Designing a nanobody against a Nocardia puris cupin

How does a protein grip a surface where oily side chains, charged groups and exposed backbone lie side by side? It must cover the oily parts without depriving the polar ones of partners. That is the problem this site poses on the target, a cupin domain-containing protein from Nocardia puris, possibly represented here by just one domain. Every structure and outcome below is computed, and none is measured.

The target sequence is: MAAPRRGSAHVCAWRLTVAPGREPDAPHVLDRDEIFMVVAGRLDVCGRVLEAGESAVIPAGEPIAVGNPGDEPAVAHVVIAAGFEATMADGSTMSPPWAR

The starting nanobody is: EVQLQASGGGFVQPGGSLRLSCAASGYIDDLITIGWFRQAPGKEREFVSAILWMDSDYTYYADSVKGRFTISRDNSKNTVYLQMNSLRAEDTATYYCAPGSWLNFYDNVKSYKYWGQGTQVTVSS

The predicted pose of the binder on its target:
Amino acid sequence: MAAPRRGSAHVCAWRLTVAPGREPDAPHVLDRDEIFMVVAGRLDVCGRVLEAGESAVIPAGEPIAVGNPGDEPAVAHVVIAAGFEATMADGSTMSPPWAR
Amino acid sequence: EVQLQASGGGFVQPGGSLRLSCAASGYIDDLITIGWFRQAPGKEREFVSAILWMDSDYTYYADSVKGRFTISRDNSKNTVYLQMNSLRAEDTATYYCAPGSWLNFYDNVKSYKYWGQGTQVTVSS
């Protein structure tokens, strides 16, 4: 998808597939706003269930956990500013390499 | 609830090759890193290699195996492989694969859960 290493200097975008029935992991926090645009199935983003065609913005600093309460795969496009960092529930930080 | 099963271990001479398989039962999604770890008798489980399911270009290796081991995945078979070349006596161990979170540290054993049975690799003359 899109990232600085793939020619998008300022924006990351990728396709996210989430297994049927996936329960959310421990929440993490991003230092950028993250946009979810659901293409198929049902996606639970921070307790809000999005259907195909729906979108949500999770503001920087707010906890994020993703799941799928449905019985089919959920597919979303995700967009976020490049160079973001994630803070895990234990306070450790990570900058995902695919997003740089 | 992905469950992973390691297989393909065996007895091999030094310098030989072996390919391990990590087969999933259930749907693997993009929120998973698949990690290989190994444990020799009397030692702690140590990181060997990992692959991001979302983008198989993101592969990770312990320094002790870099250049000798290659991790890969087969999208059509829900399976991750560990190709082990130039095997040495110190590679003798039980090898395990397990799912980890795509955003956690890929080489940290605590980031991985649902360990199945391992597969024994023995490298000896």

Numbering runs sequentially along each chain, without an antibody scheme. Initially, the nanobody's CDR1 loop lies along target residues L16 to R22, while CDR2 and CDR3 meet around target W14 and W98. Each design mutates the incumbent, the best nanobody so far, and is compared with it.

What happens with L31Y/S101R? The pair is expected to reduce affinity sharply. L31 in CDR1 nestles against target L16, V18 and R22, while S101 in CDR3 only grazes target D25. Both replacements are larger and may crowd the site, but the variant has no reliable modelled placement, and neither can be singled out.

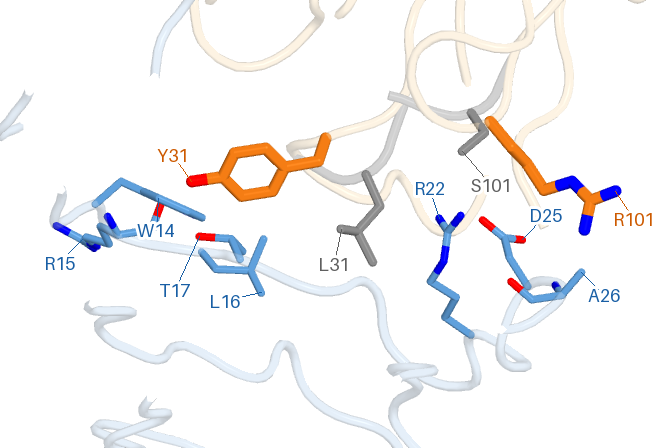
L31Y/S101R is overlaid on the earlier pose near target L16, R22 and D25, with old side chains gray, new ones orange and target residues blue. These views use one predicted model apiece and draw its polar contacts as dashes; only those that persist from model to model count as bonds in the text.

How about L31Y/M54L/L103F/D107S? A large drop in affinity is expected. Besides disturbing L31, this alters M54, which touches target W14 and W98, and L103, which touches target H28, M88 and W98; D107 has no lasting partner. Several nonpolar contacts change shape together, and no dependable pose remains to show which matters.

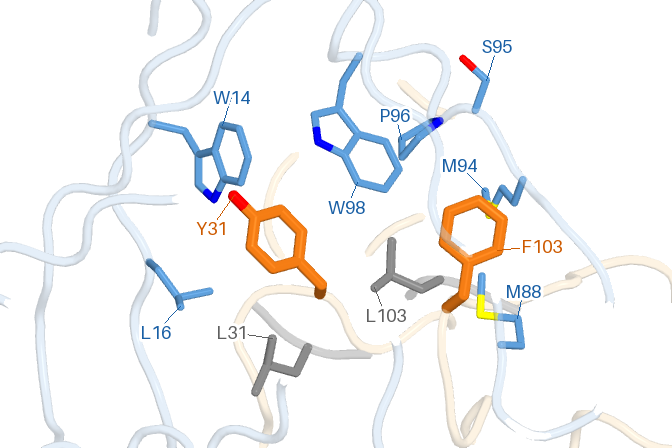
L103F and L31Y are overlaid on the earlier pose near target W14, L16, M88 and W98.

What does I32T do in CDR1? It is expected to enhance affinity. Isoleucine merely brushes target R22, whereas threonine hydrogen-bonds to it. Nanobody L31 also gains a backbone hydrogen bond to R22 and reaches target V66, though D55 loses its salt bridge to target R6. A small hydroxyl-bearing residue appears to suit the arginine better than hydrocarbon. This design becomes the incumbent.

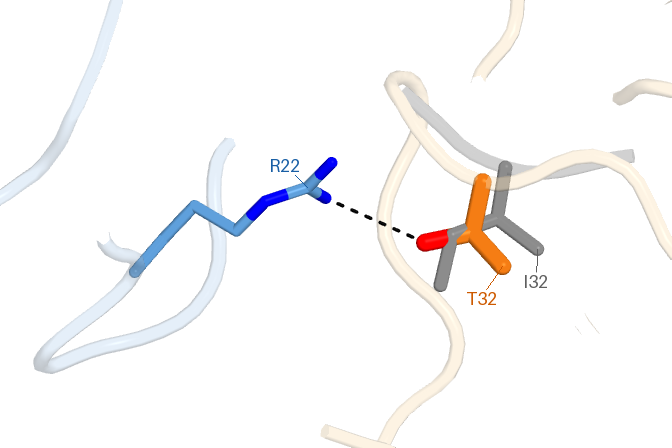
I32T is shown beside target R22.

Where does L31G/M54N/W102Y/Y106S lead? It is expected to reduce affinity greatly, and the binding mode becomes uncertain. Glycine removes the L31 side chain, and asparagine puts an amide where M54 meets target W14, L16 and W98. In CDR3, W102 and Y106, both touching target M94, shrink. Lost nonpolar surface is a plausible collective cause.

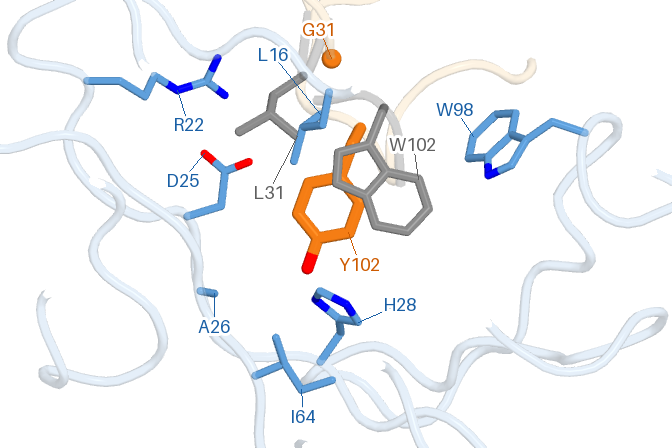
W102Y and L31G are overlaid on the earlier pose near target L16, R22, H28 and W98.

Does N104S alone make a difference? Affinity is expected to fall steeply. This CDR3 asparagine only skims target M88, yet with serine the complex cannot be placed with confidence. The contacts do not explain this; perhaps asparagine supports the loop's shape.

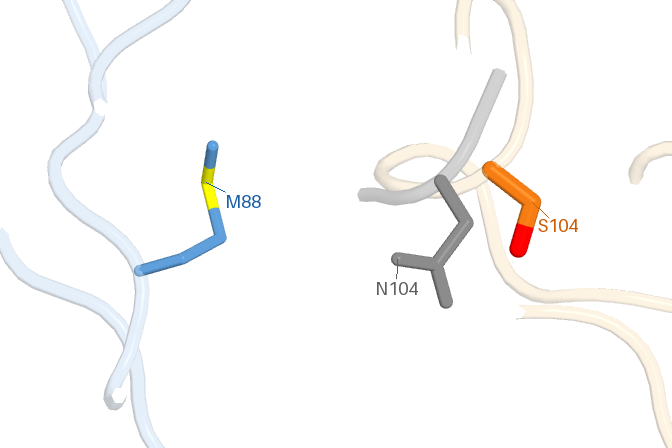
N104S is shown near target M88.

What follows from T32I/I34V/L52N/S111G? The combination is expected to reduce affinity. Restoring isoleucine removes the hydrogen bond to target R22, and asparagine at 52 gives up leucine's contact with target W98. Positions 34 and 111 have no persistent partners before or after. The loss fits the earlier result at 32, although L52N may contribute.

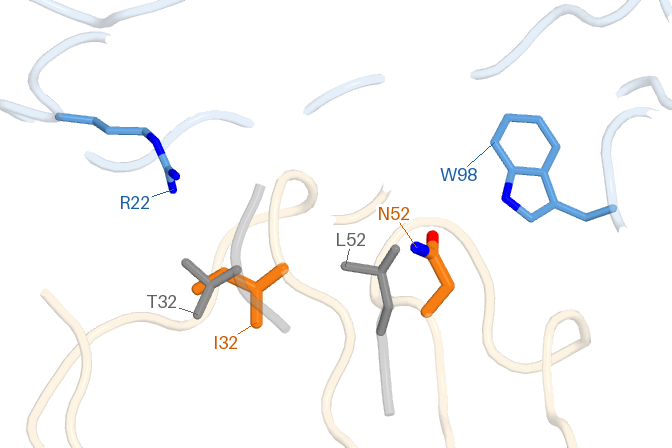
T32I and L52N are shown with target R22 and W98.

And L31Y/Y106N? Here the expectation is much weaker affinity, with no trustworthy pose. Asparagine removes the ring that Y106 rests against target M94 and P97. Tyrosine at 31 may be too bulky for the space among target L16, V18 and V66, but again it has company.

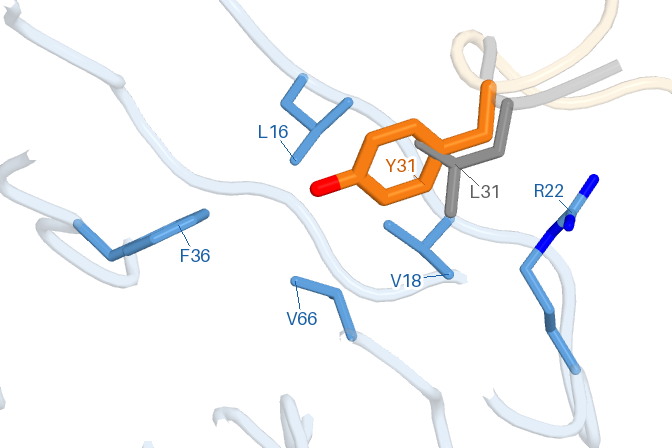
L31Y is shown among target L16, V18, R22, F36 and V66.

How does L31Y/M54V/L103K/Y106L fare? It is expected to reduce affinity severely. Valine shortens the reach of M54 toward the target's tryptophans, lysine brings charge where L103 meets target H28 and M88, and leucine removes the ring at 106. With the pose unresolved, the recurring L31Y remains a suspect without being isolated.

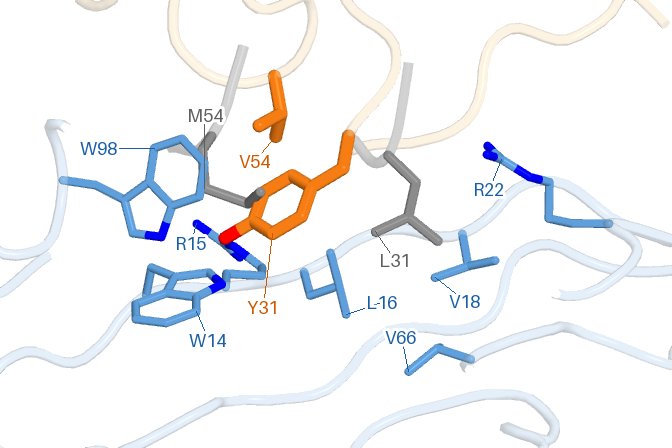
L31Y and M54V are overlaid on the earlier pose near target W14, L16, V18 and W98.

What comes of L52F/W102F/L103W/F105G? Together they are expected to enhance affinity. The pose shifts. Where leucine reached target H28 and M88, W103 also reaches L30, A86, P96 and W98, and forms a backbone hydrogen bond with target A89. F102 trades target H28 for M88 while keeping M94 and W98. F52 retains target W98, and G105 relinquishes target P97. The broad indole ring seems to fill this largely nonpolar patch, though credit belongs to the set. All four mutations enter the incumbent.

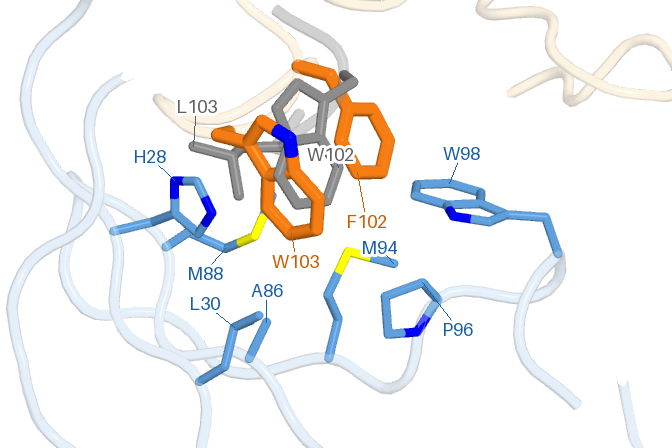
L103W and W102F are shown with target H28, L30, A86, M88, M94, P96 and W98.

What is the effect of W103I/N104S? Reduced affinity is expected. Isoleucine keeps target H28, A86 and M88 but loses the rest of tryptophan's reach and the backbone bond. In the shifted pose, N104 lies against target D25, A26 and A89 and hydrogen-bonds to the A26 backbone; serine does little more than graze target M94. Either loss could matter.

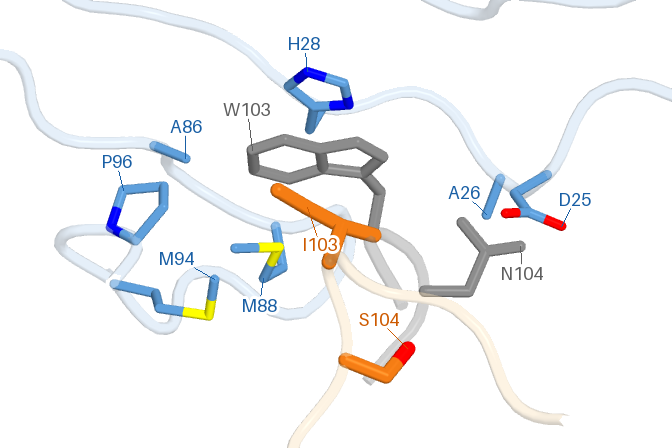
W103I/N104S is shown with target D25, A26, H28, A86 and M88.

What about Y27L/N108S? Affinity is expected to stay about the same. In CDR1, leucine keeps target A19 but lets go of T17 and P73, while serine at 108 drops a faint contact with target D90. Those contacts may be worth little, or the changes may offset each other. The incumbent stays.

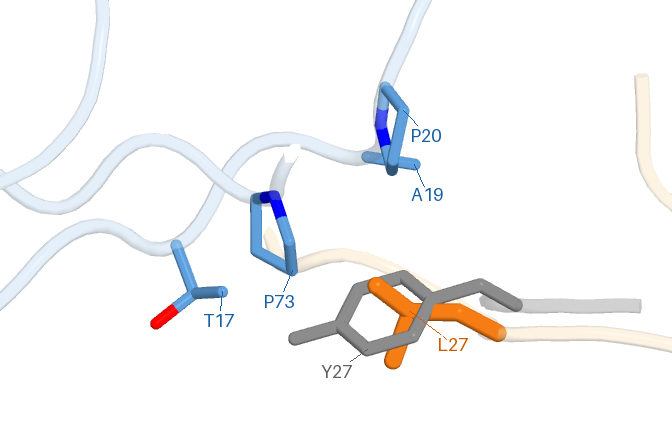
Y27L is shown with target T17, A19, P20 and P73.

What does W103L do by itself? It is expected to reduce affinity drastically. Leucine retains only target H28 and M88, the backbone bond to target A89 disappears, and the neighboring F102 and N104 lose contacts too. This isolates tryptophan's importance in the present loop, which it probably helps seat against the target.

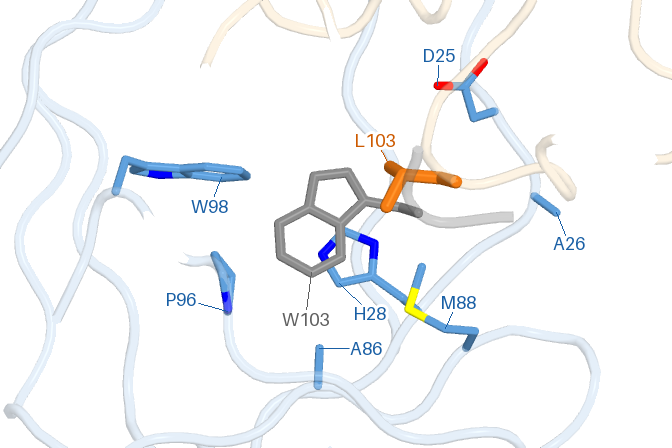
W103L is shown with target H28, A86, M88, P96 and W98.

How is S101L received? The mutation is expected to reduce affinity. Leucine still touches target D25 but cannot make serine's hydrogen bond to it. Meanwhile W103 slips from target L30, and N104 from target A26 and A89, suggesting that the added bulk displaces the loop.

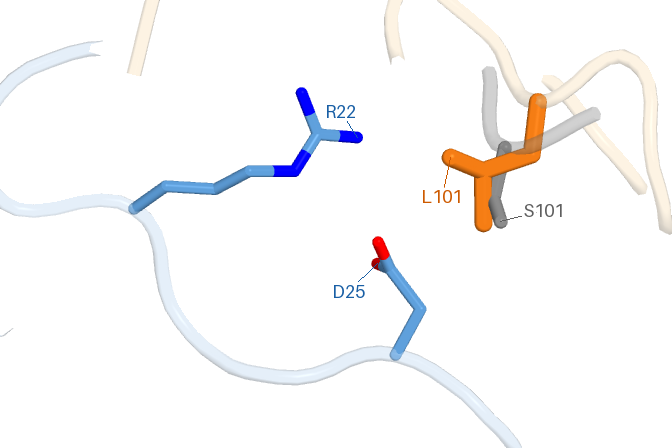
S101L is shown near target R22 and D25.

What happens when the tryptophan moves, in F102W/W103L? Affinity is expected to decline. W102 contacts target M94, P96 and W98 but leaves M88, and L103 holds only target H28. The decline is milder than with W103L alone, so the ring may compensate partly from next door.

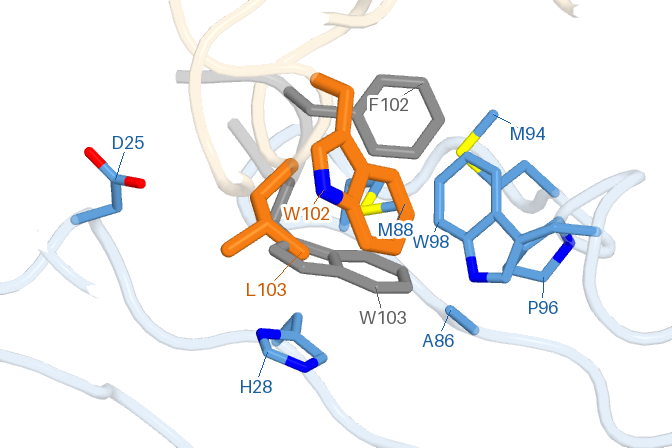
W103L and F102W are shown with target H28, M88, M94, P96 and W98.

Does T33V matter? No appreciable change in affinity is expected. Neither of these similarly shaped CDR1 side chains engages the target steadily. Nearby bonds rearrange, with target R22 exchanging nanobody T32 for S101 as a partner, and the incumbent remains.

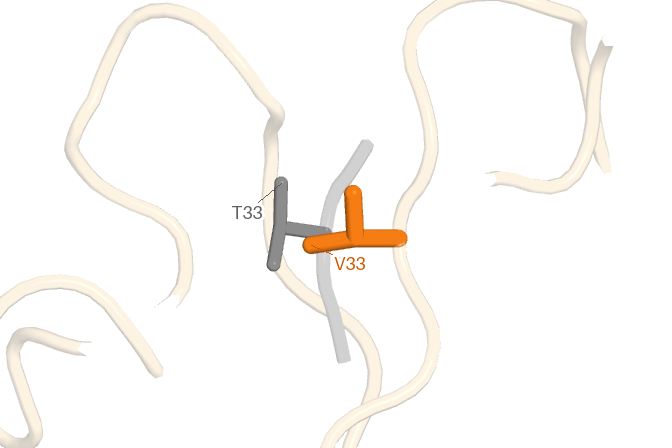
T33V is shown with no target residue close enough to draw.

What results from Y58V/S101A? This pair is expected to enhance affinity. Valine in CDR2 keeps target P97 and W98 but loses tyrosine's hydrogen bond to target R5. Alanine stays against target D25 without serine's bond, while nanobody N108 gains one to target D90. Since alanine and leucine both lack a hydroxyl, size may matter more than hydrogen bonding at 101. The contacts do not clearly explain the gain, and neither mutation is tested alone. Both join the incumbent.

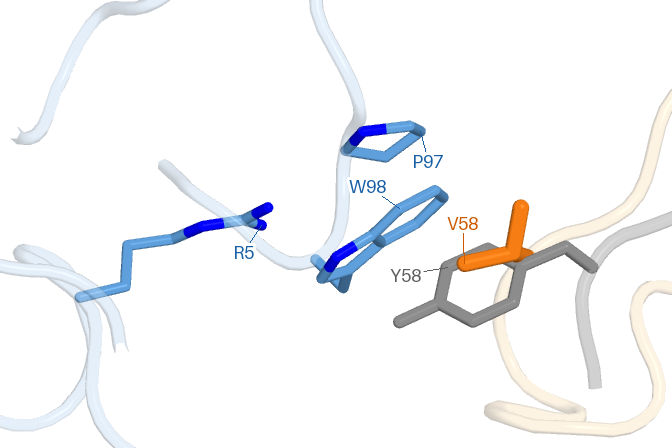
Y58V is shown with target R5, P97 and W98.

What does D29E do in CDR1? A large reduction in affinity is expected. Aspartate sits against target V18, A19 and R22, hydrogen-bonding to the A19 backbone and forming a salt bridge with R22. Glutamate keeps the charge but yields no convincing pose. Its extra methylene probably puts the carboxylate out of register.

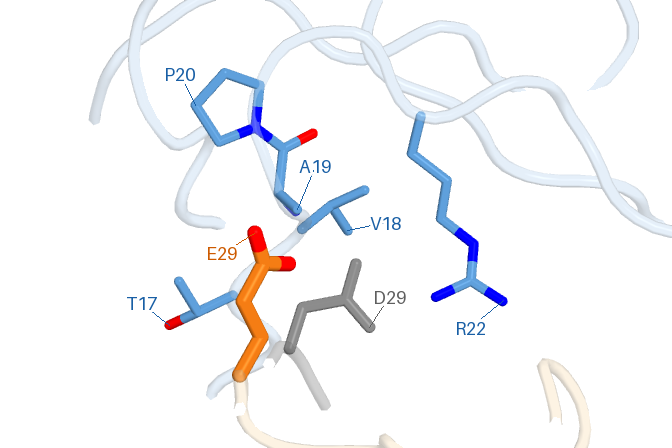
D29E is overlaid on the earlier pose near target V18, A19 and R22.

The best design overall carries I32T/L52F/Y58V/S101A/W102F/L103W/F105G. It is expected to enhance affinity greatly over the start, and its interface is modelled with confidence.

Its sequence is: EVQLQASGGGFVQPGGSLRLSCAASGYIDDLTTIGWFRQAPGKEREFVSAIFWMDSDVTYYADSVKGRFTISRDNSKNTVYLQMNSLRAEDTATYYCAPGAFWNGYDNVKSYKYWGQGTQVTVSS

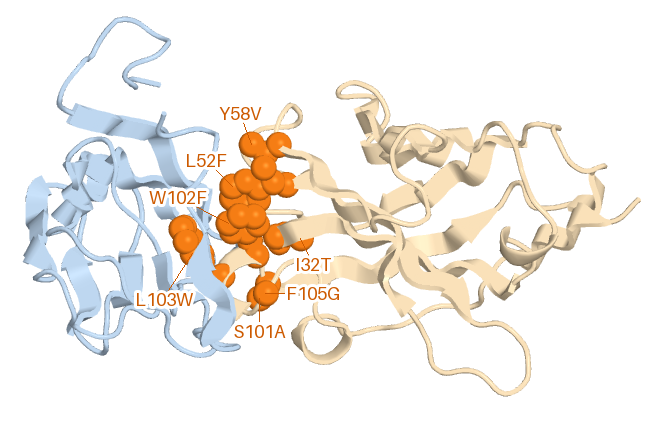
The final complex has the target in pale blue and the nanobody in pale orange, with side chains that differ from the start as orange spheres.

So what does this target want? Along target L16 to R22, the predictions favor a closely fitted CDR1: a short acid at 29, D30 pairing with the T17 backbone, and threonine at 32 beside R22. They also favor keeping leucine at 31, although it is only ever changed alongside other residues.

Around target H28, M88 and W98, they favor tryptophan at 103, flanked by phenylalanine at 102 and asparagine at 104, with a small residue at 101. Nonpolar side chains at 52, 54 and 58 complete the cover of target W98, with less evidence for each individually. Positions 27 and 33 appear more forgiving. The changes to avoid, on these predictions, are lengthening the acid at 29, adding bulk at 31 or 101, and shrinking 103 or 104.